# Substitutions in an antibody Fv against UPF0235 protein CVT80_05070

The target was UPF0235 protein CVT80_05070 from Alphaproteobacteria, or possibly one domain of it: MAARPRVSAEFDPAPFLDGTPFAVRATPRAGAEALRCEPGPPPVLHVRVTAPPDAGRANAAVVALLARALGVPKTRLELLRGGSGRDKLFRVRP

The starting binder was an antibody Fv with a heavy and a light chain: VH: QVQLVQSGAEVKKPGASVKVSCKAFGYTFTNHFIHWVRQAPGQGLEWVGWINPKNGETNYAQKFQGRVTMTRDTSISTAYMELSRLRSDDTAVYYCARLHFVRSSIDIWGQGTMVTVSS VL: DIQMTQSPSSVSASVGDRVTIACRASESVILYLNWYQQRPGKAPQLLIYAADRLHSGVPSRFSGSGSGTDFTLTINSLQPEDFATYYCQQGKTRPLTFGGGTKLEIK

A model of the two together, with the target as the first chain:
């Protein structure tokens, strides 16, 4: 099994779960998976994935990591903006 | 249900200080920042600063640096704003407000506290 | 600091009219643009967050649009209770800053 993603012990997913859009900054081709919350307001979730930078694979890896970190199924995550860029906007469907 | 209730109106002389309280009801006080916004008579809204009730961290608008202190008492779910060395142009209604952390929008406003500074 | 410019500063309109209010930011605020309504003698109330999302309980005649630097609040079919001052506010970058306000007067 690949190494677990690194999530700050202080990360609280609850504020992200109400359907409100939130910002994500993705870093593909990283050495390990990680999530860090840049404090806000507004917060930015910095997500590192090992997937290559092509939009399809990077986006799938980002969605998978967010789902695990937020404790929700992937199907509740909606990518609102930034499908081909590193700066993305997501929400968690209610 | 969810509300912010502020202390009553104050009349002060120039050079004095004022401390306005803001008690939170109906939500977990430490989960949301408290912002302070003021409004002089007939004027627009002016941001004063914020406090993170969880850790006490503050951020003040440059205009108020050195004159404002924001504190909280988590045991009674209350935030405070103290403004010192008052001048007549500090006359305003002072609002406390809850900022939604993720949305970065103010979703609950206190009723306002009128502070009048006159000789 | 990000400066927020509202126009017009005031508008007079009749019940049933469509009213638009513009808000411009001096640099991009992405979607972190909020609208507030302040009725005379009352605290402001949130109308719209994230540029176009209605706050709970806000009538559907209110709508918001825009992204980046240029934003619009629209009131369709103006009602007497809509007499108020409207403020935009950016939530992207500290210090949080407000537009100068638009006073809506009913003829």
């Amino acid at each position: 099994m690949a190494a677990r993603p690194r999530v700050s012990a202080e990360f609280d997913p609850a504020p992200f779960l109400d359907g409100t859009p939130f910002a994500v900054r993705a870093t593909p081709r990283a050495g390990a998976e990680a999530l860090r919350c840049e404090p806000g307001p507004p917060p930015v979730l910095h997500v590192r994935v090992t997937a290559p930078p092509d939009a399809g694979r990077a986006n799938a890896a980002v969605v998978a990591l967010l789902a695990r970190a937020l404790g929700v199924p992937k199907t509740r995550l909606e990518l609102l903006r930034g499908g081909s860029g590193r700066d993305k906007l997501f929400r968690v469907r209610p | 249900q969810v509300q912010l209730v502020q202390s009553g109106a104050e009349v002060k002389k120039p050079g004095a200080s004022v401390k306005v309280s803001c008690k939170a009801f109906g939500y977990t006080f430490t989960n949301h920042f408290i912002h302070w916004v003021r409004q002089a008579p007939g004027q627009g809204l002016e941001w004063v600063g914020w406090i993170n009730p969880k850790n006490g961290e503050t951020n003040y608008a440059q205009k108020f640096q050195g004159r404002v202190t924001m504190t909280r008492d988590t045991s009674i779910s209350t935030a405070y704003m103290e403004l010192s060395r008052l001048r007549s142009d500090d006359t305003a209604v002072y609002y406390c407000a809850r900022l939604h952390f993720v949305r970065s929008s103010i979703d609950i406003w206190g009723q306002g506290t009128m502070v009048t500074v006159s000789s | 600091d990000i400066q927020m410019t509202q126009s017009p500063s005031s508008v007079s309109a009749s019940v049933g009219d469509r009213v638009t209010i513009a808000c411009r930011a001096s640099e991009s605020v992405i979607l972190y643009l909020n609208w507030y309504q302040q009725r005379p003698g009352k605290a402001p109330q949130l109308l719209i967050y994230a540029a176009d999302r209605l706050h709970s309980g806000v009538p559907s005649r209110f709508s918001g649009s825009g992204s980046g630097t240029d934003f619009t609040l629209t009131i369709n079919s103006l009602q007497p209770e809509d007499f108020a001052t409207y403020y935009c506010q950016q939530g992207k970058t500290r210090p949080l800053t407000f537009g100068g306000g638009t006073k809506l007067e009913i003829k």

Numbering runs sequentially along each chain and follows no antibody scheme. Binder residues are marked heavy or light, and all other residues belong to the target. Every structure and outcome here was predicted, and none rests on a measurement.

The site consisted largely of loops. In the starting model, heavy F33, L99, F101 and S104 and light Y32 surrounded the target's proline-rich loop, P39 to P43. Heavy V102 lay against the helical residues P15 and F16, and heavy R103 formed a salt bridge with D18. Light L31 met the strand residues R81 and L89, while light R53 rested on P21, near R91.

Each trial was compared with the baseline, meaning the best design up to that point.

## 1. Light L31V

Light L31V, in CDR-L1, ranked better than the starting design and became the baseline. The leucine had lain against target R81 and L89, whereas the shorter valine only grazed R81. A compact, branched side chain may have fitted more easily beside these strands, but the contacts alone did not explain the gain.

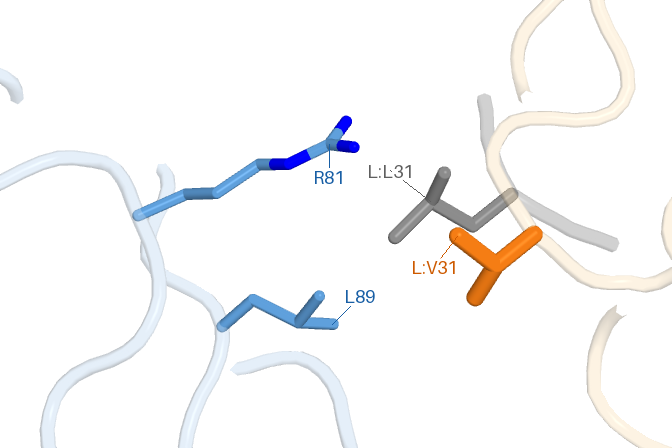
Light L31V, with the old side chain in gray, the new one in orange and target R81 and L89 in blue. The close-ups each come from a single predicted structure, whose polar contacts are dashed; the text follows the consensus of the predictions, so the two can differ.

## 2. Heavy S104G

Heavy S104G, in CDR-H3, was expected to reduce affinity sharply and was dropped. Serine had rested on target P42, and glycine made no lasting contact. Removing the side chain probably cost a close fit against the proline, and it may also have made CDR-H3 more flexible.

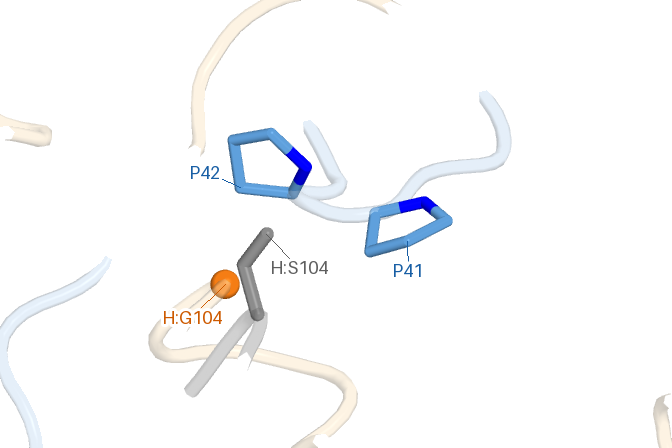
Heavy S104G beside target P41 and P42.

## 3. Light G91A

The CDR-L3 substitution light G91A was superior by the score and was kept. Glycine had brushed target P41 and P42, and alanine brushed only P42. Elsewhere, light I30 settled against R81 and light R53 against T20. Alanine restricts the backbone more than glycine does, so the benefit may have come indirectly, through a steadier loop.

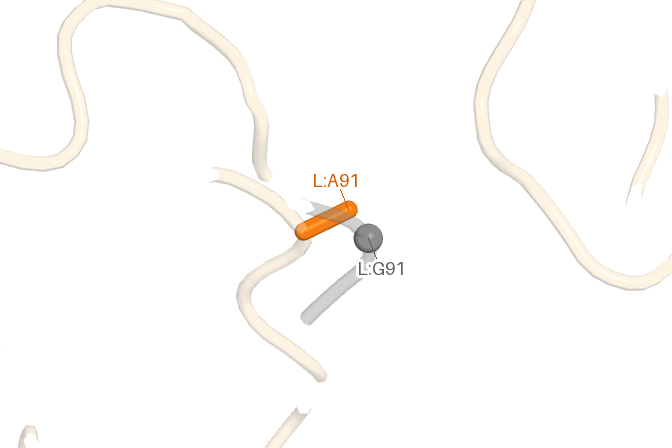
Light G91A, with no target residue near enough to be drawn.

## 4. Light A50W

With light A50W, in CDR-L2, the design ranked far worse, and the baseline stood. Alanine had scarcely reached target P21, while tryptophan covered both P21 and L89. New heavy-chain contacts appeared with P15 and D12, but heavy F33 left P41, light I30 left R81, and light R53 lost a hydrogen bond to the D18 backbone. Changes across both chains suggested that the bulky ring had shifted the whole Fv on the target.

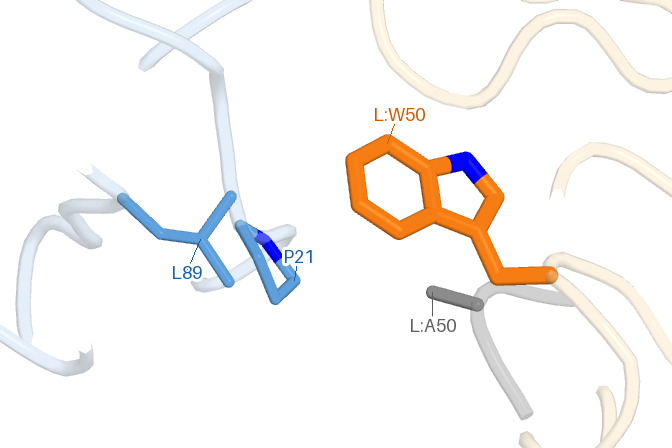
Light A50W with target P21 and L89.

## 5. Heavy F33Q

Heavy F33Q, in CDR-H1, was expected to enhance affinity and was carried forward. The phenylalanine had packed against target G40 and P41, and the glutamine instead made a hydrogen bond to the G40 backbone. A loop of glycine and proline has no polar side chains but still offers backbone partners, and satisfying one plausibly outweighed the lost packing.

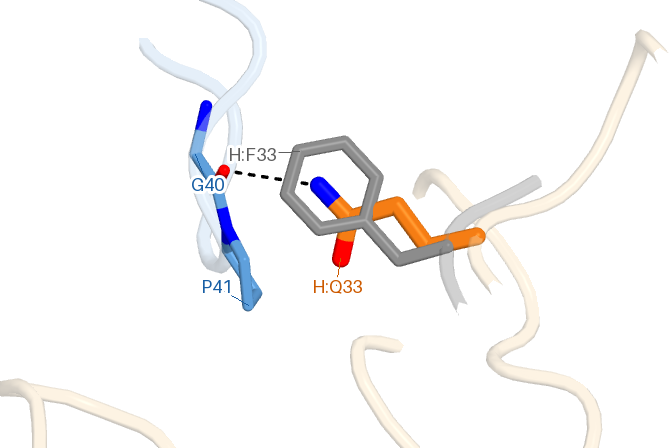
Heavy F33Q next to target G40 and P41.

## 6. Light R94T

Light R94T, in CDR-L3, left the ranking about unchanged and was not adopted. Neither arginine nor threonine held a consistent contact with the target in this comparison, which fitted the neutral outcome. Heavy W50 gained packing against P41 without evident benefit.

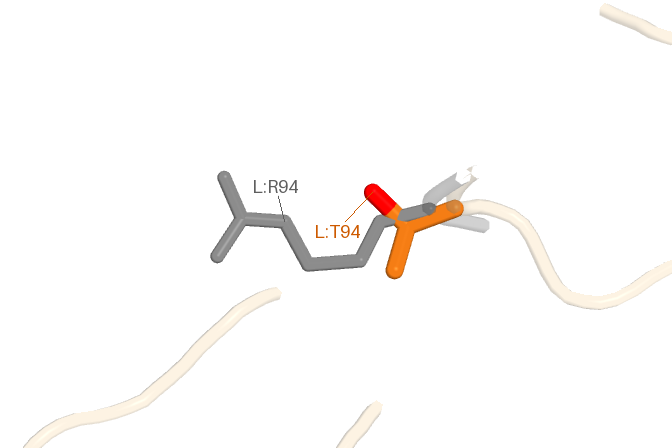
Light R94T, with no target residue within drawing range.

## 7. Heavy R103K and light I30V/L96I

Heavy R103K combined with light I30V/L96I was far inferior by the score, and all three were discarded. In CDR-H3, the arginine had paired with target D18 and leaned on T20, whereas lysine only skimmed T20. Shortening light I30 removed its contact with R81, and light position 96 stayed in marginal contact with P41. Light R94 gained a hydrogen bond to the G40 backbone, but light R53 lost its packing with T20 and light S67 its hydrogen bond to R81.

Lysine keeps the charge of arginine but lacks the flat guanidinium group that pairs so well with a carboxylate. The lost salt bridge was therefore a likely contributor, although the trial did not separate the three substitutions.

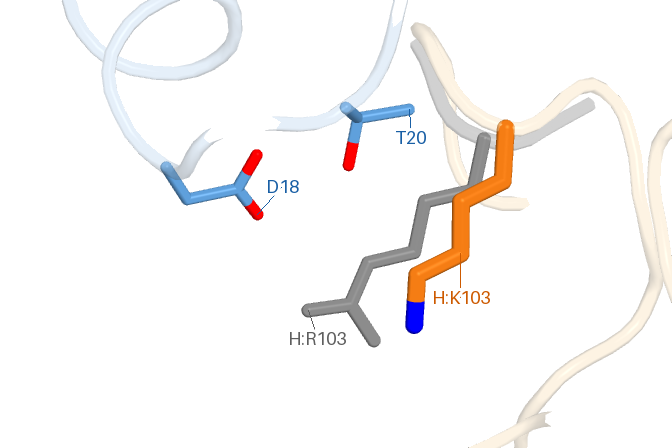
Heavy R103K with target D18 and T20.

## 8. Light R53Q

Light R53Q, in CDR-L2, ranked worse, so the arginine stayed. It had hydrogen-bonded to the backbone of target G19 and lain along T20, despite sitting near the positive charge of R91. Glutamine removed that like-charge pairing but contacted only P21. The arginine's interactions with the loop were apparently worth more than relief from the repulsion.

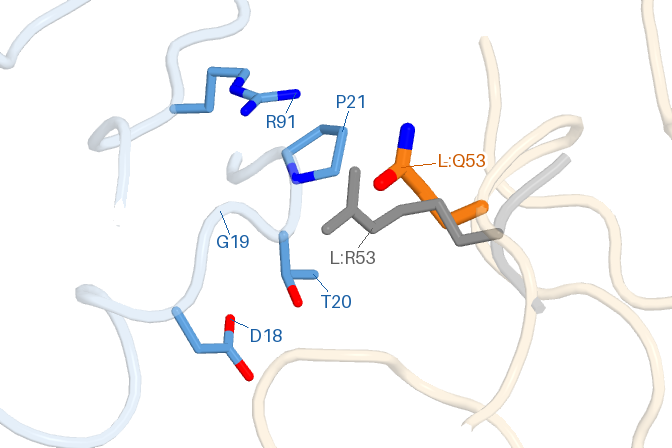
Light R53Q among target D18, G19, T20, P21 and R91.

## 9. Heavy F101Y

Little change in affinity was expected from heavy F101Y, in CDR-H3, and the baseline was retained. Phenylalanine had touched target P15, F16, C37, P39 and P43, a nonpolar patch spanning the helix and the proline-rich loop. Tyrosine kept F16 and P43. The shared aromatic ring may have been sufficient, with the hydroxyl adding nothing useful.

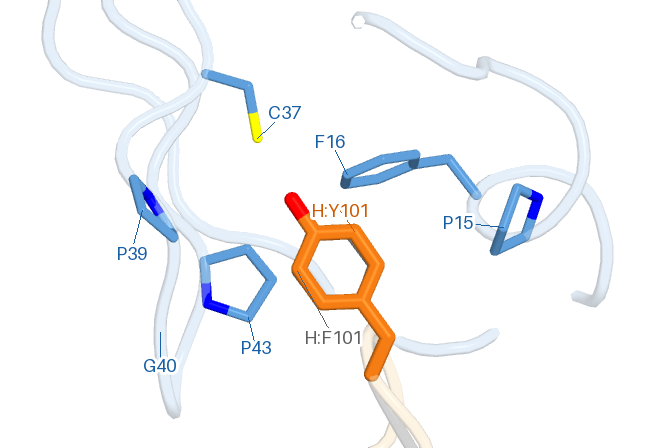
Heavy F101Y with target P15, F16, C37, P39, G40 and P43.

## 10. Heavy V102E

Heavy V102E, also in CDR-H3, ranked far worse and was rejected. Valine had nestled against target P15, F16 and T20. Glutamate held only P15 and brought a negative charge close to D18. It probably paid twice, by giving up hydrophobic packing and by repelling the aspartate.

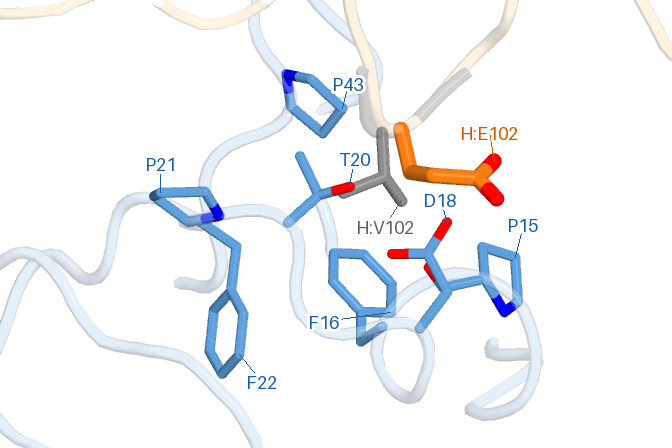
Heavy V102E amid target residues including P15, F16, D18 and T20.

## 11. Heavy N31K/W50S and light Y32F

Together, heavy N31K/W50S and light Y32F were superior by the score and formed the new baseline. In CDR-H1, heavy N31 had made no stable contact, and the lysine just reached target D12. In CDR-H2, heavy W50 had brushed G40 and P41, and the serine had no steady partner. In CDR-L1, light F32 kept the tyrosine's packing against P42 and added L89. Light V31 also closed on P21, and light L96 on P41.

Tighter nonpolar packing by the light chain and a weak attraction to D12 were both plausible causes, but no single substitution could be credited.

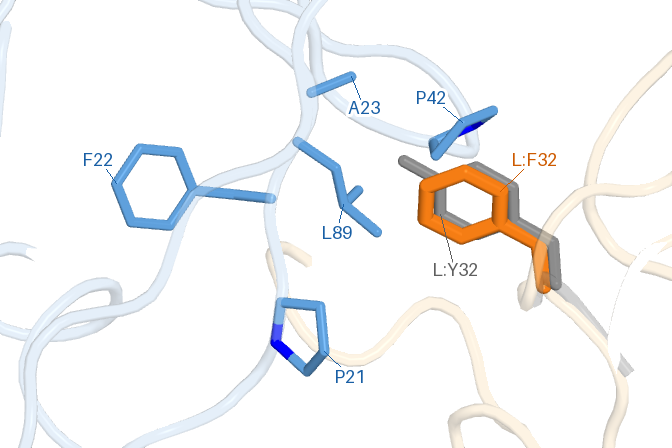
Light Y32F with target P21, F22, A23, P42 and L89.

## 12. Light H55Q

Light H55Q, in CDR-L2, ranked about level with the baseline and was not kept. Neither side chain engaged the target consistently, so there was presumably little to gain or lose.

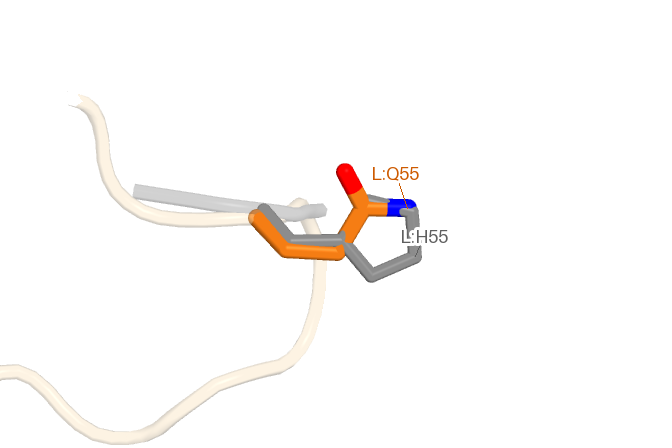
Light H55Q, with no target residue close enough to appear.

## 13. Heavy S104L

A large reduction in affinity was expected for heavy S104L, and it was set aside. In this baseline the serine lightly touched target P41, P42 and P43, and leucine pressed against all of them. Light L96 lost its packing with P41, while light R94 moved against that proline. The space seemed too tight to take leucine without disturbing its neighbours, so more contact at one position did not make a better interface.

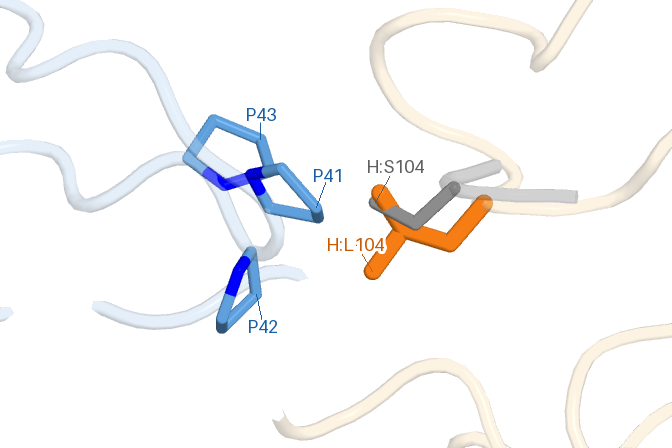
Heavy S104L beside target P41, P42 and P43.

## 14. Heavy S104G

Heavy S104G, repeated on the current baseline, again ranked far worse and was dropped. Of the serine's slight contacts with target P41, P42 and P43, glycine retained only P41. Light R53 lost its hold on the D18 backbone and T20, and light L96 came away from P41. Since both a smaller and a larger residue had fared poorly, serine appeared to be a well-sized spacer against the prolines.

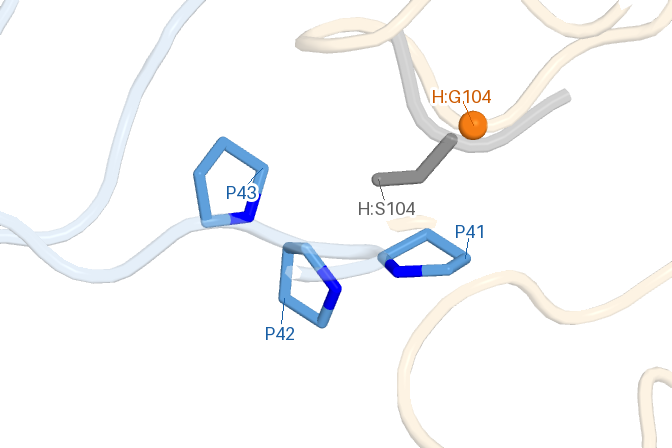
Heavy S104G with target P41, P42 and P43.

## 15. Heavy F101Y

On this baseline, heavy F101Y was once more about equal by the score, and phenylalanine remained. Its contacts with target F16, C37, P39 and P43 gave way to a tyrosine contact with P15. Light A50 gained packing with P21, and heavy V102 lost T20. These shifts did not readily explain the unchanged ranking, but either ring had now been tolerated in two backgrounds.

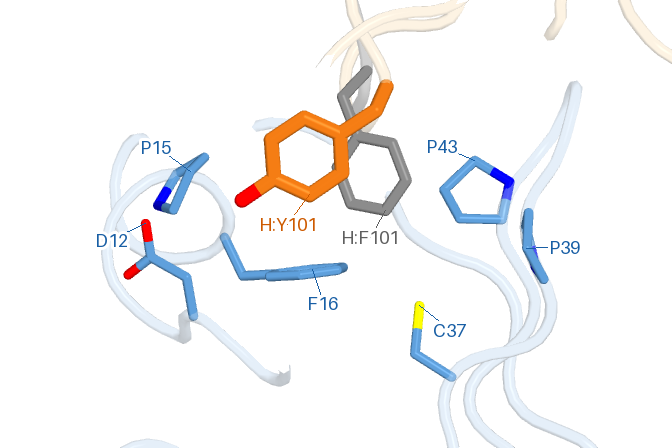
Heavy F101Y among target D12, P15, F16, C37, P39 and P43.

## 16. Heavy V102H/R103H and light A91W

Heavy V102H/R103H with light A91W was expected to reduce affinity greatly, and none of the three was retained. Heavy H102 kept target P15 but lost F16 and T20. Heavy H103 merely grazed D18 and T20, and the salt bridge was gone. Light W91 lay firmly against P41 and P42, which alanine had only brushed. Heavy H35 gained contact with P41 and light R53 a hydrogen bond to T20, while heavy F101 left F16, C37 and P39 for P15.

Histidine is more polar than valine and, unlike arginine, mostly uncharged, so it probably filled neither role. The tryptophan may also have displaced CDR-H3, and the individual effects could not be separated.

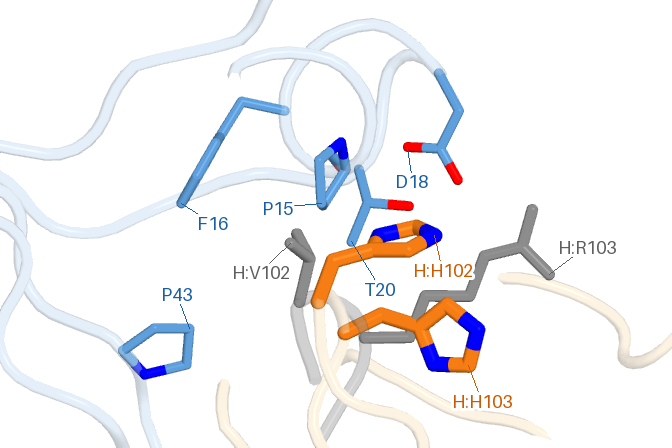
Heavy V102H/R103H with target P15, F16, D18, T20 and P43.

## 17. Light K92Y

Light K92Y, in CDR-L3, ranked about the same, and the baseline was unchanged. Lysine had been at the fringe of target P41 and P42, and tyrosine sat against P42. Aromatic rings often pair well with proline, but this contact brought no clear advantage.

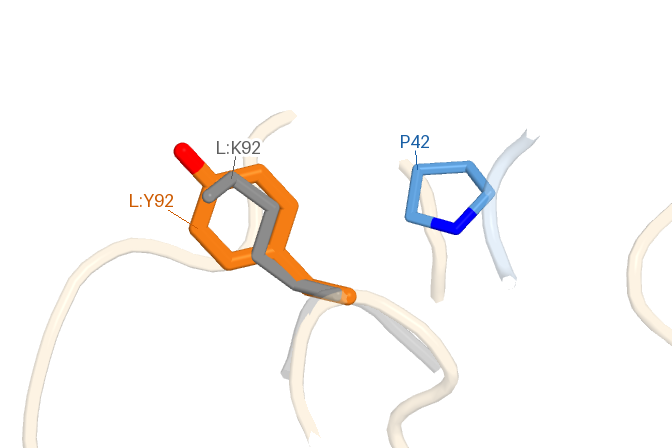
Light K92Y next to target P42.

## The best design and what the target favored

The best design came from trial 11 and ranked far better than the start. It carried heavy N31K/F33Q/W50S and light L31V/Y32F/G91A, and its interface was predicted with confidence.

Its sequence was: VH: QVQLVQSGAEVKKPGASVKVSCKAFGYTFTKHQIHWVRQAPGQGLEWVGSINPKNGETNYAQKFQGRVTMTRDTSISTAYMELSRLRSDDTAVYYCARLHFVRSSIDIWGQGTMVTVSS VL: DIQMTQSPSSVSASVGDRVTIACRASESVIVFLNWYQQRPGKAPQLLIYAADRLHSGVPSRFSGSGSGTDFTLTINSLQPEDFATYYCQQAKTRPLTFGGGTKLEIK

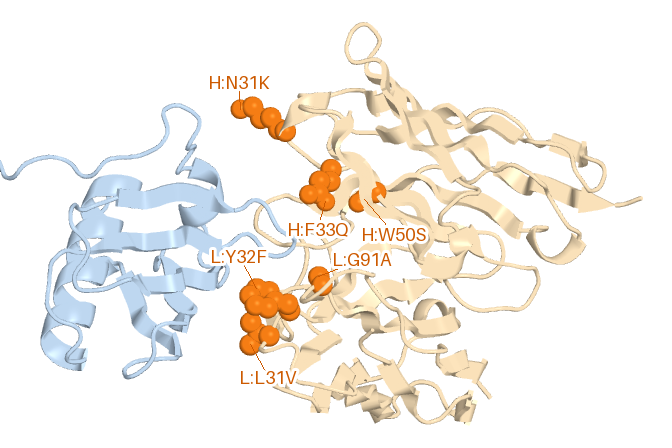
The whole final complex, with the target in pale blue, the binder in pale orange and the side chains that differ from the start as orange spheres.

The predictions favored an interface centred on CDR-H3. This meant an aromatic ring at heavy 101 for the patch around F16 and P43, a compact hydrophobic residue at heavy 102 against P15 and F16, arginine at heavy 103 for D18, and serine at heavy 104 beside the prolines.

Around that core, they favored hydrogen bonds to the target's loop backbone, from glutamine at heavy 33 to G40 and from arginine at light 53 to D18 and G19. Small nonpolar side chains did well at light 31 (valine) and light 91 (alanine). In the final model, light F32 spanned P42 and L89, and heavy L99 and light L96 held P41. Heavy K54 paired with E10 and light S67 bonded to R81, though neither position was varied. Light R94 also reached the G40 backbone, but replacing it in an earlier baseline had made little difference.

The predictions disfavored bulk at light 50 or heavy 104, glycine at heavy 104, a negative charge at heavy 102 near D18, and glutamine in place of light R53. Both combinations that removed the D18 salt bridge also ranked far worse. Side chains sized to the available space generally fared better than larger ones that simply touched more of the target.